# Fitting a nanobody to a mixed polar and hydrophobic site on a GIY-YIG protein

This site on a GIY-YIG domain-containing protein mixes charged side chains with leucines, aromatic rings and exposed strand backbone. A binder has to cover the hydrophobic parts while compensating any polar groups that it cuts off from water. Everything said here about structures and binding comes from computational prediction, with nothing measured.

Target sequence: MNYTYILRCRDGSLYTGWTNNLEKRLACHNEGKGAKYTRARRPVELAYYETFQTKEEAMRREWEIKRMTRAGKILLIEKQWKSGKK

Starting nanobody: EVQLVESGGGVVQPGRSLRLSCAASGFTLSHFSMHWVRQAPGKGLEWIGNIYASGSTNYNPSLKSLVTISRDDSTNTLYLQMNSLRAEDTAIYYCARSLLIGPTYYYLNFLDSWGKGTLVTVSS

Modelled complex:
């Protein structure tokens, strides 16, 4: 499976990426091996993800989310939290 | 392999305090949202609280004054401090991990790794 994800950084900023392994990628970011942006803003936490069958779909969704405003990304995050609500 | 092992349970008198530990292996505890959950005999799961990677904590409002969650990153260990214990606090206490953050009292089914639990019995 392939994933598009949003991290919440220590400073409250949001970082968007894609991966085929969410847990491995989260560890990579928190170990300082991910991206320059997140390395400077550790610890980072997984706030949102979407699942895709292909990496091309995940990469396209990453591009779409990166173009959103902060408010738009927050709406995605909150909608996902509400869908897990019991 | 991800493992969580709780310890520190036992029989304790009402009014006393108890600290539970959860040793984590196979992952860095401070990279995840870590949770305590309990189950009293014959009852459903009750979320106690969590600690985020940032160190910020969130608690079940009904337990907020009685519990404190902390961690020691150097030993990869999660703690639950419980004060003024009552008979109704008798339960199996679990530590658990969540990959996804959020208002975690809504996300018990998103906890992806659980310990086996430690029994706390509050009895006079």
């Amino acid at each position: 499976m392939n994933y598009t994800y949003i991290l919440r950084c220590r400073d409250g900023s949001l970082y968007t990426g894609w991966t085929n392994n969410l847990e491995k990628r989260l560890a990579c970011h928190n170990e300082g091996k991910g991206a320059k942006y997140t390395r400077a803003r550790r610890p980072v936490e997984l706030a949102y993800y979407e699942t895709f069958q292909t990496k091309e779909e995940a990469m396209r969704r990453e591009w779409e989310i990166k173009r959103m405003t902060r408010a738009g990304k927050i709406l995605l995050i909150e909608k996902q939290w509400k869908s897990g609500k019991k | 392999e991800v493992q969580l092992v709780e310890s520190g349970g036992g029989v304790v008198q009402p009014g006393r305090s108890l600290r539970l530990s959860c040793a984590a292996s196979g992952f860095t505890l401070s990279h995840f949202s870590m949770h305590w959950v309990r189950q009293a005999p014959g009852k459903g799961l009750e979320w106690i609280g969590n600690i985020y990677a940032s160190g910020s904590t969130n608690y079940n409002p009904s337990l907020k004054s009685l519990v404190t969650i902390s961690r020691d990153d150097s030993t990869n260990t999660l703690y639950l401090q419980m004060n003024s214990l009552r008979a109704e606090d008798t339960a199996i206490y679990y530590c658990a991990r969540s990959l996804l953050i959020g208002p975690t009292y809504y996300y018990l089914n998103f906890l992806d790794s659980w310990g086996k639990g430690t029994l706390v019995t509050v009895s006079s």

Numbering runs sequentially along each chain and follows no antibody scheme. In the starting model, the nanobody's CDR1 loop meets the target helix carrying Glu23 and Asn30, and CDR2 sits by target Glu45. CDR3 stretches from that helix, across the Glu45 strand, to target Trp81 and the tail beyond it. Each variant puts one mutation into the working design, meaning the best design so far, and is compared with it.

## CDR3 along the target's strand and tail

G102Y, in CDR3, scores about level with the starting design. The binder's glycine only grazes target Trp81, whereas the tyrosine rests against it. Covering a tryptophan with another aromatic side chain is often useful, but the added contact brings no clear benefit here, and Gly102 stays.

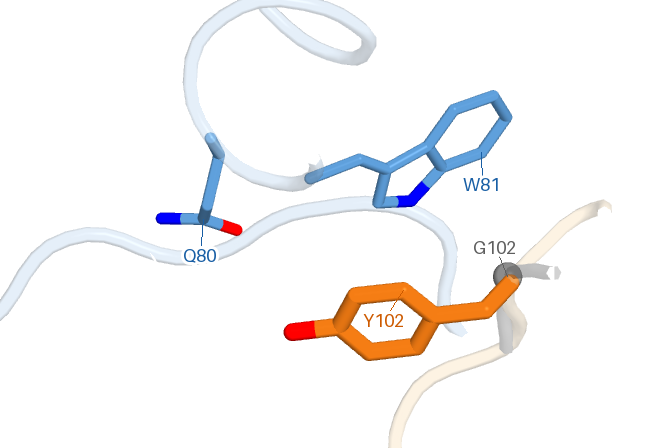
G102Y near target Gln80 and Trp81, with the old residue in gray, the new side chain in orange and target residues in blue. Only one of the repeated predictions is pictured each time, with dashes for its possible hydrogen bonds; some don't hold up in repeat predictions, and the text doesn't count them.

Y107D, further along CDR3, comes out far behind in the prediction. The tyrosine lies against target Trp81 and Gly84, while the aspartate variant cannot be placed reliably on the target. With no new contacts to inspect, one can only infer that a short, charged group is a poor substitute for a broad packing surface.

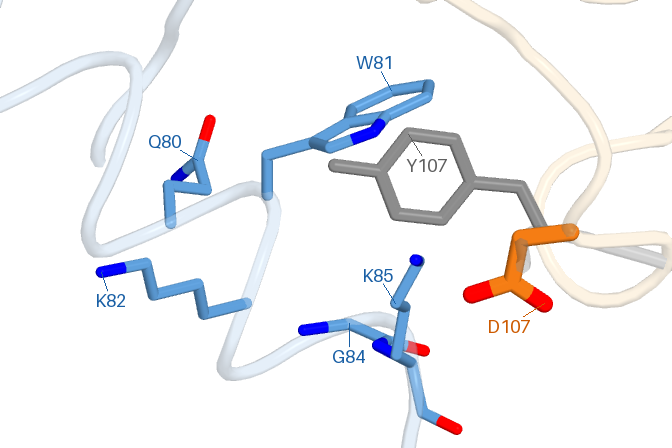
Y107D with target Gln80, Trp81, Lys82, Gly84 and Lys85.

Next door, Y106E is predicted to weaken binding. The tyrosine just brushes target Lys85, and the glutamate makes similarly faint contact with Gly84, forming no salt bridge to the lysine. Binder Phe32 also loses its packing against target Glu23. The local contacts are too slight to explain the result.

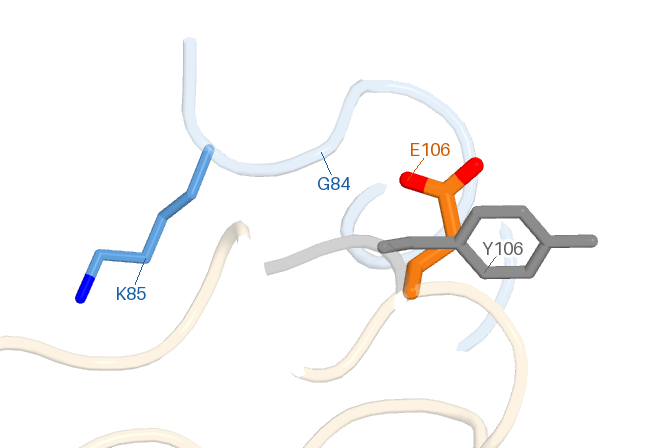
Y106E beside target Gly84 and Lys85.

I101S, in CDR3, comes out ahead and becomes the working design. Isoleucine packs against target Arg8, Glu45, Leu46 and Ala47, and its backbone hydrogen bonds to Trp81. Serine gives up much of this, but keeps the Glu45 packing and an existing backbone-to-backbone hydrogen bond with Leu46, and adds a hydrogen bond to Glu45. Binder Leu100 also gains contact with target Trp81. A small hydroxyl group probably suits the neighboring carboxylate better than a branched hydrocarbon does.

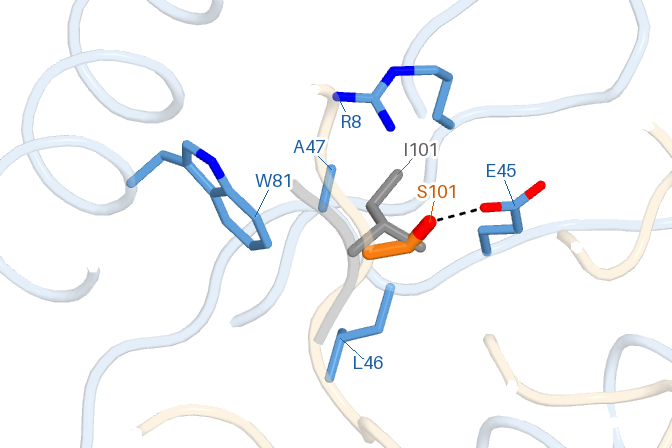
I101S among target Arg8, Glu45, Leu46, Ala47 and Trp81.

The predicted effect of P103M is negative. Both residues pack against target Trp81, but with methionine, binder Ala53 loses target Pro43 and Glu45, and binder Leu100 loses target Gln80. Proline restricts its own backbone, so it may hold CDR3 in a shape that seats the rest of the nanobody.

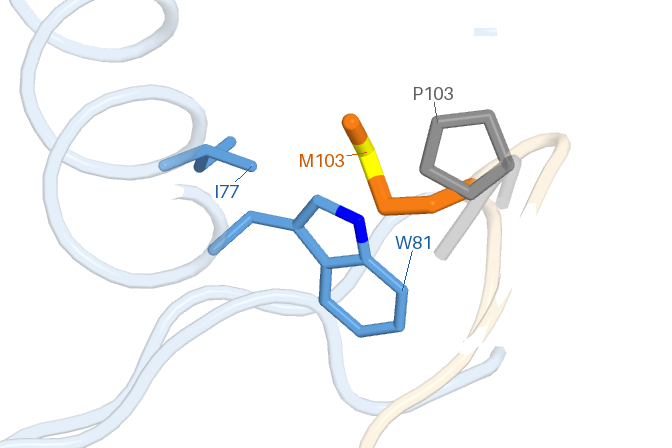
P103M near target Ile77 and Trp81.

## CDR2 beside target Glu45

A53G scores below the working design. The binder's alanine nestles against target Pro43 and Glu45, whereas glycine makes no consistent contact. A close approach between two negative charges, binder Asp112 and target Glu23, also disappears, but any relief seems to be outweighed by the missing methyl group or a more flexible loop.

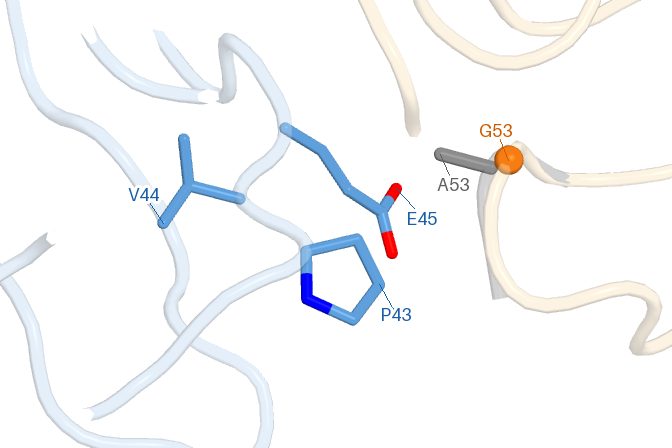
A53G alongside target Pro43, Val44 and Glu45.

Y52H leaves predicted binding essentially unchanged, so Tyr52 is retained. Histidine replaces the tyrosine's packing against target Glu45 with a hydrogen bond to it. Meanwhile, binder Ala53 loses contact with that glutamate, and binder Leu100 with target Gln80. The new bond and the lost packing may roughly cancel.

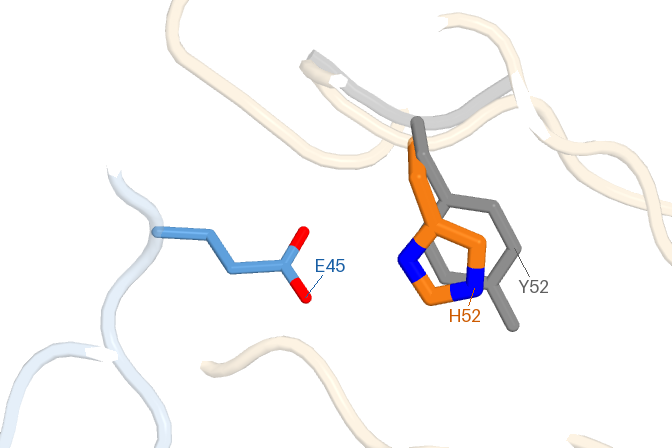
Y52H next to target Glu45.

## CDR3 between the target's helices

G102Y, now made with Ser101 in place, is predicted to strengthen binding and is carried forward. Where glycine hardly reaches target Trp81, tyrosine packs against it and hydrogen bonds to Gln80. Further hydrogen bonds form from the backbone of binder Thr104 to target Trp81, and from binder Tyr107 to the backbone of target Lys82. Binder Leu100 trades target Gln80 and Trp81 for Lys86, and Tyr107 also leaves Trp81.

The same mutation is neutral in the starting design, and the two backgrounds differ only by I101S. Serine may let the loop settle in a way that makes use of the ring.

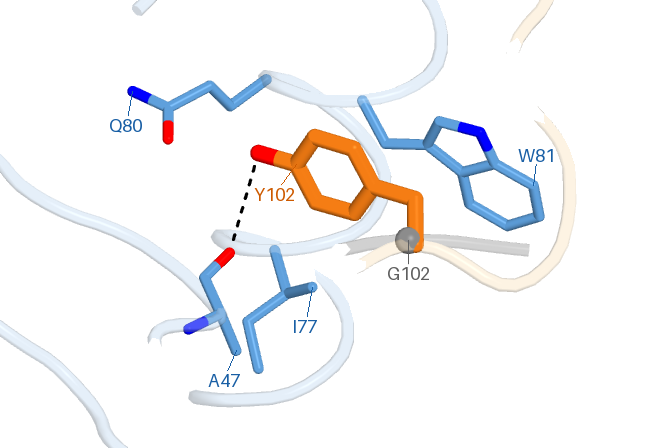
G102Y with target Ala47, Ile77, Gln80 and Trp81.

R97H, at the base of CDR3, scores far below the new working design. Arginine forms a salt bridge with target Glu23, which the shorter, mostly neutral histidine reduces to a hydrogen bond. Binder Leu99 gains contact with Glu23, but binder Tyr102 and Tyr107 lose their hydrogen bonds to target Gln80 and Lys82. The arginine may help position the whole loop.

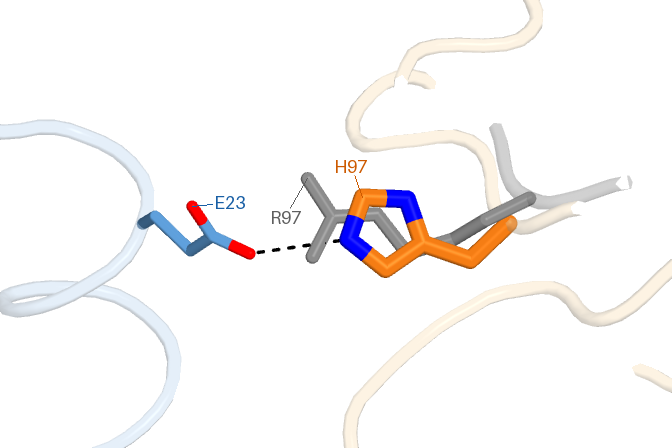
R97H beside target Glu23.

R97K also has a strongly negative predicted effect. Lysine keeps the positive charge, yet the model finds no dependable binding arrangement for it. Charge alone therefore appears insufficient at target Glu23. Arginine's longer reach and its flat guanidinium group, which can engage both oxygens of a carboxylate, plausibly matter too.

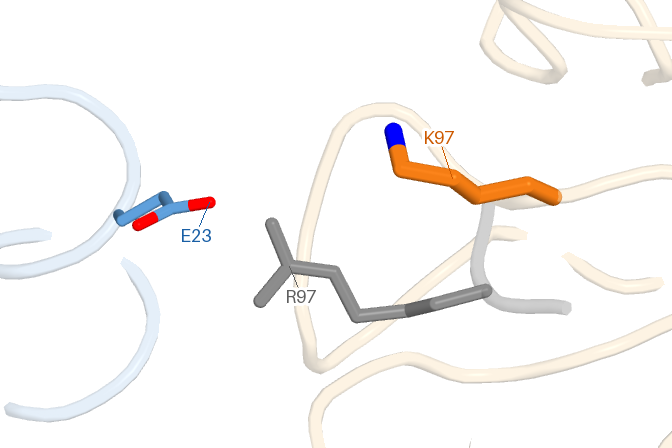
R97K beside target Glu23.

## The CDR3 face around target Trp81

P103Y falls far behind in the prediction. Proline sits against target Trp81, while tyrosine instead packs against and hydrogen bonds to target Arg8. Binder Tyr102 loses its bond to target Gln80, and the Thr104 backbone its bond to Trp81. As with methionine, replacing the proline disturbs contacts elsewhere, which supports a role in shaping the loop.

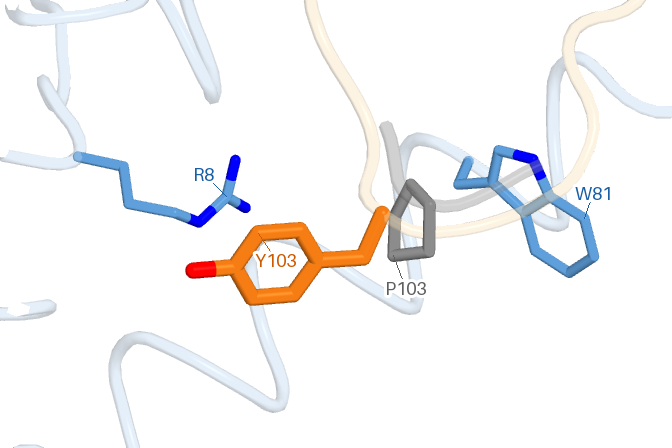
P103Y with target Arg8 and Trp81.

Y107L is predicted to weaken binding. In the working design, this tyrosine lies along target Ser83 and Gly84 and hydrogen bonds to the Lys82 backbone. Leucine packs against Gly84 and Lys85, but its side chain cannot form that bond, and binder Leu100, Asn109 and Phe110 all lose contact with target Lys86. Taken with the aspartate result, this suggests that the tail favors a large ring with a hydrogen bond donor at its tip.

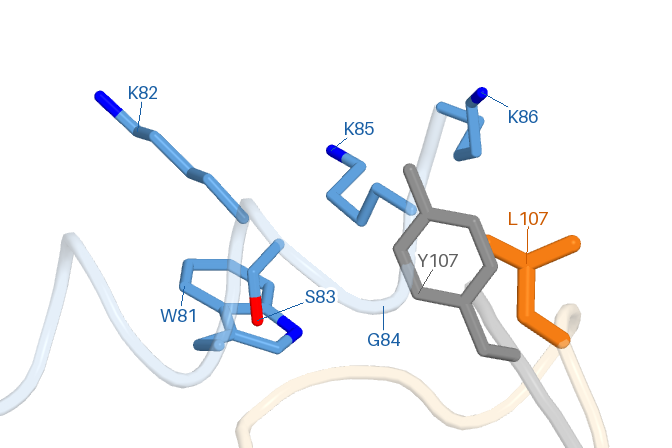
Y107L along the target segment from Trp81 to Lys86.

Y102L scores below the working design. Leucine still touches target Trp81, but the tyrosine's hydrogen bond to Gln80 is gone, as are the bonds from binder Tyr107 and Asn109 to target Lys82 and Lys86. Hydrophobic contact with the tryptophan seems to supply only part of what tyrosine offers.

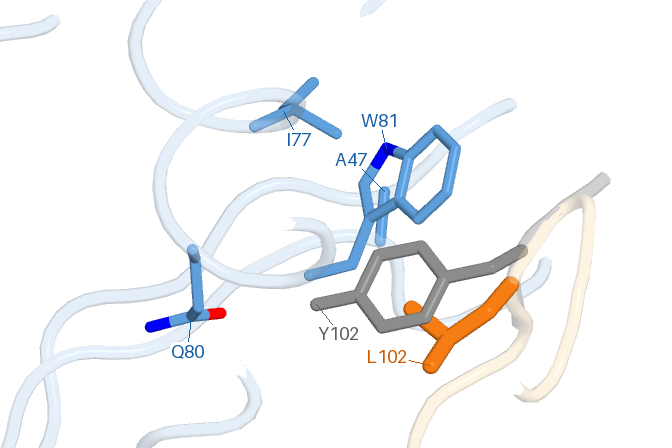
Y102L near target Ala47, Ile77, Gln80 and Trp81.

With Y102I, the predicted effect is large and negative. Isoleucine likewise keeps the contact with target Trp81 and lacks the Gln80 bond. This time, the backbones of binder Ser101 and Thr104 lose their hydrogen bonds to target Arg8 and Trp81, although binder Tyr107 gains some packing. Isoleucine branches closer to the backbone than leucine, which may be harder for this stretch of loop to accommodate.

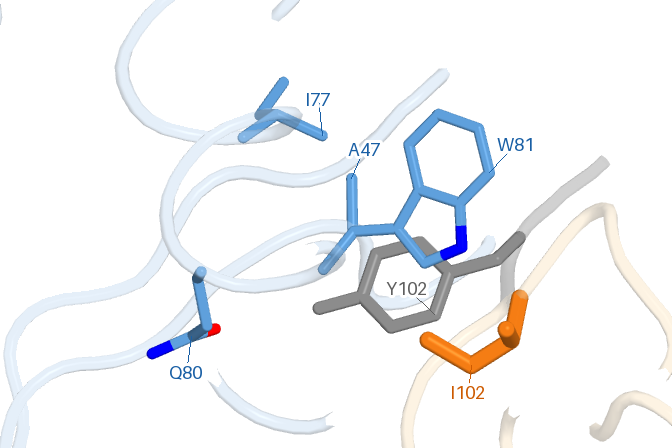
Y102I near target Ala47, Ile77, Gln80 and Trp81.

## The target's Glu45 strand and Glu23 helix

S101N comes out far behind in the prediction. The binder's serine hydrogen bonds to target Glu45 while its backbone bonds to Arg8 and Leu46. Asparagine yields no trustworthy model of the complex, so the cause is uncertain. Since serine outperforms both isoleucine and asparagine, small size probably matters here along with polarity.

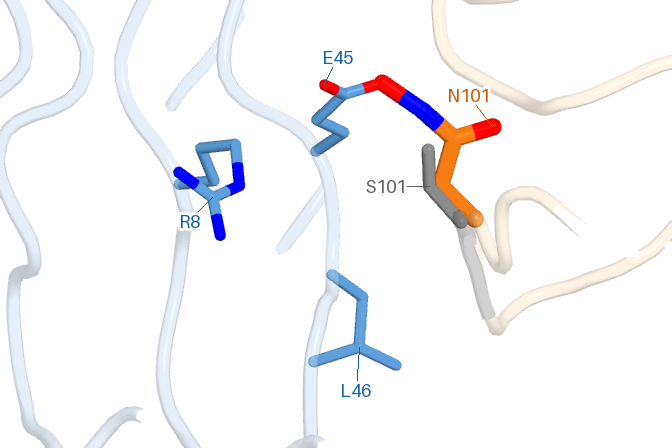
S101N among target Arg8, Glu45 and Leu46.

In CDR1, H31L is predicted to weaken binding greatly. Histidine rests against target Asn30, and leucine reaches both Asn30 and Ala27. However, binder Leu99 loses target Leu22 and Leu46, and binder Ala53 loses target Glu45. The extra local contact may come at the price of shifting the nanobody away from more valuable packing.

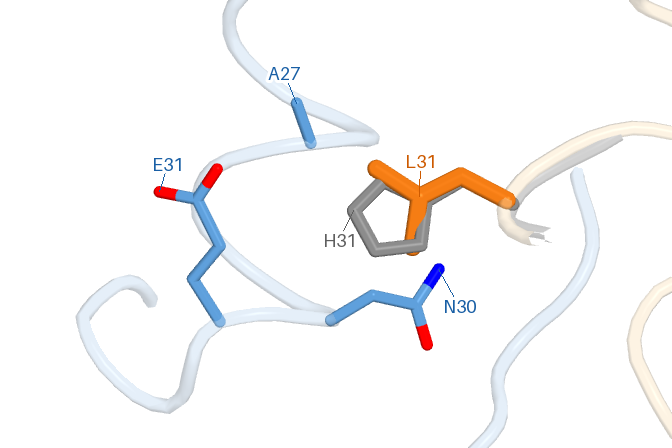
H31L by target Ala27, Asn30 and Glu31.

L99Y, in CDR3, scores far below the working design. Leucine contacts target Leu22 and Leu46, and tyrosine keeps both while adding Glu23 and Tyr49. Further along the loop, binder Tyr102 and Tyr107 lose their hydrogen bonds to target Gln80 and Lys82. One reasonable reading is that this spot is sized for leucine, and a larger ring displaces the loop.

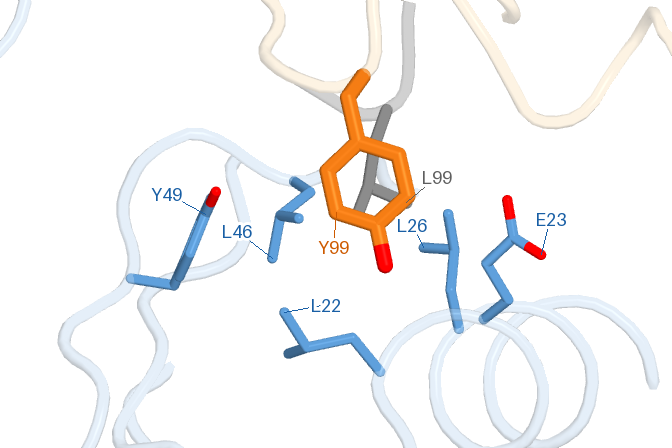
L99Y amid target Leu22, Glu23, Leu26, Leu46 and Tyr49.

Y52R, in CDR2, has a positive predicted effect and joins the working design. Arginine packs against target Glu45 as tyrosine does, and adds a salt bridge to it. The gain comes despite the nearby positive charge of target Arg8 and the loss of contacts from binder Ala53, Leu100 and Tyr102 to target Glu45, Lys86 and Gln80, respectively. Because histidine's hydrogen bond brings no net gain, charge pairing is the likely source of the benefit.

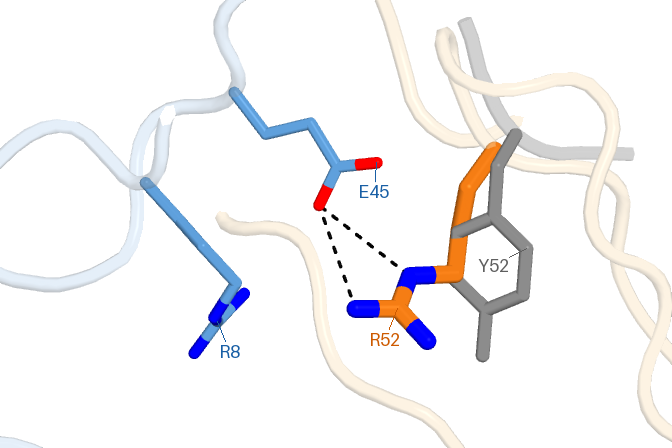
Y52R with target Arg8 and Glu45.

R52W lands far behind that design in the prediction. Tryptophan still packs against target Glu45 and removes the like-charge approach to Arg8, but it forfeits the salt bridge. Binder Ala53 gains target Pro43, while binder Tyr106 loses target Trp81. The missing charge probably contributes, and the bulky indole may add a cost of its own.

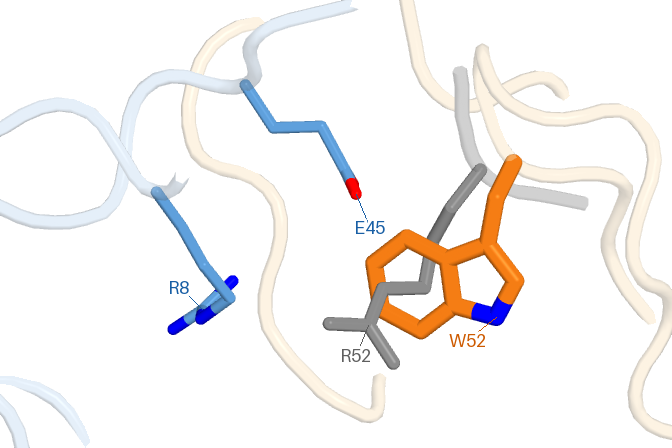
R52W with target Arg8 and Glu45.

## The interface as a whole

The best design overall carries Y52R, I101S and G102Y. It scores far above the starting nanobody, and its interface is predicted with confidence.

Final nanobody: EVQLVESGGGVVQPGRSLRLSCAASGFTLSHFSMHWVRQAPGKGLEWIGNIRASGSTNYNPSLKSLVTISRDDSTNTLYLQMNSLRAEDTAIYYCARSLLSYPTYYYLNFLDSWGKGTLVTVSS

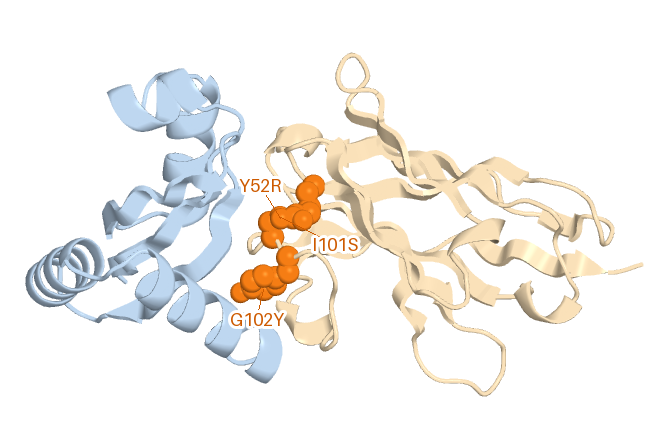
The whole final complex, with the target in pale blue, the binder in pale orange and the side chains changed by Y52R, I101S and G102Y as orange spheres.

The predictions favor an arginine for each of two target glutamates: binder Arg97 at Glu23 and binder Arg52 at Glu45. Along the target strand, they favor a small, polar serine at binder position 101, which bonds to Glu45 while its backbone pairs with Leu46. Hydrophobic cover comes from binder Leu99 on target Leu22 and Leu46, and from binder Leu100, which is not varied, along target Leu46 to Tyr49.

Around target Trp81, the preferred binder residues are proline at 103 and, given Ser101, tyrosine at 102. In the final model that tyrosine hydrogen bonds to the backbone of target Ala47, so its earlier partner Gln80 appears dispensable. Binder Tyr107 supplies a ring and a hydrogen bond along target Lys82 to Gly84. Binder His31, Ala53 and Tyr106 each outscore the one alternative tried, although Ala53 makes no steady contact in the final model.

The predictions argue against replacing either arginine, even with lysine at 97, and against acids at 106 or 107, aliphatic residues at 102 or 107, and extra bulk at 99, 101 or 103. They favor side chains that match their immediate partner while leaving the rest of CDR3 seated on the target.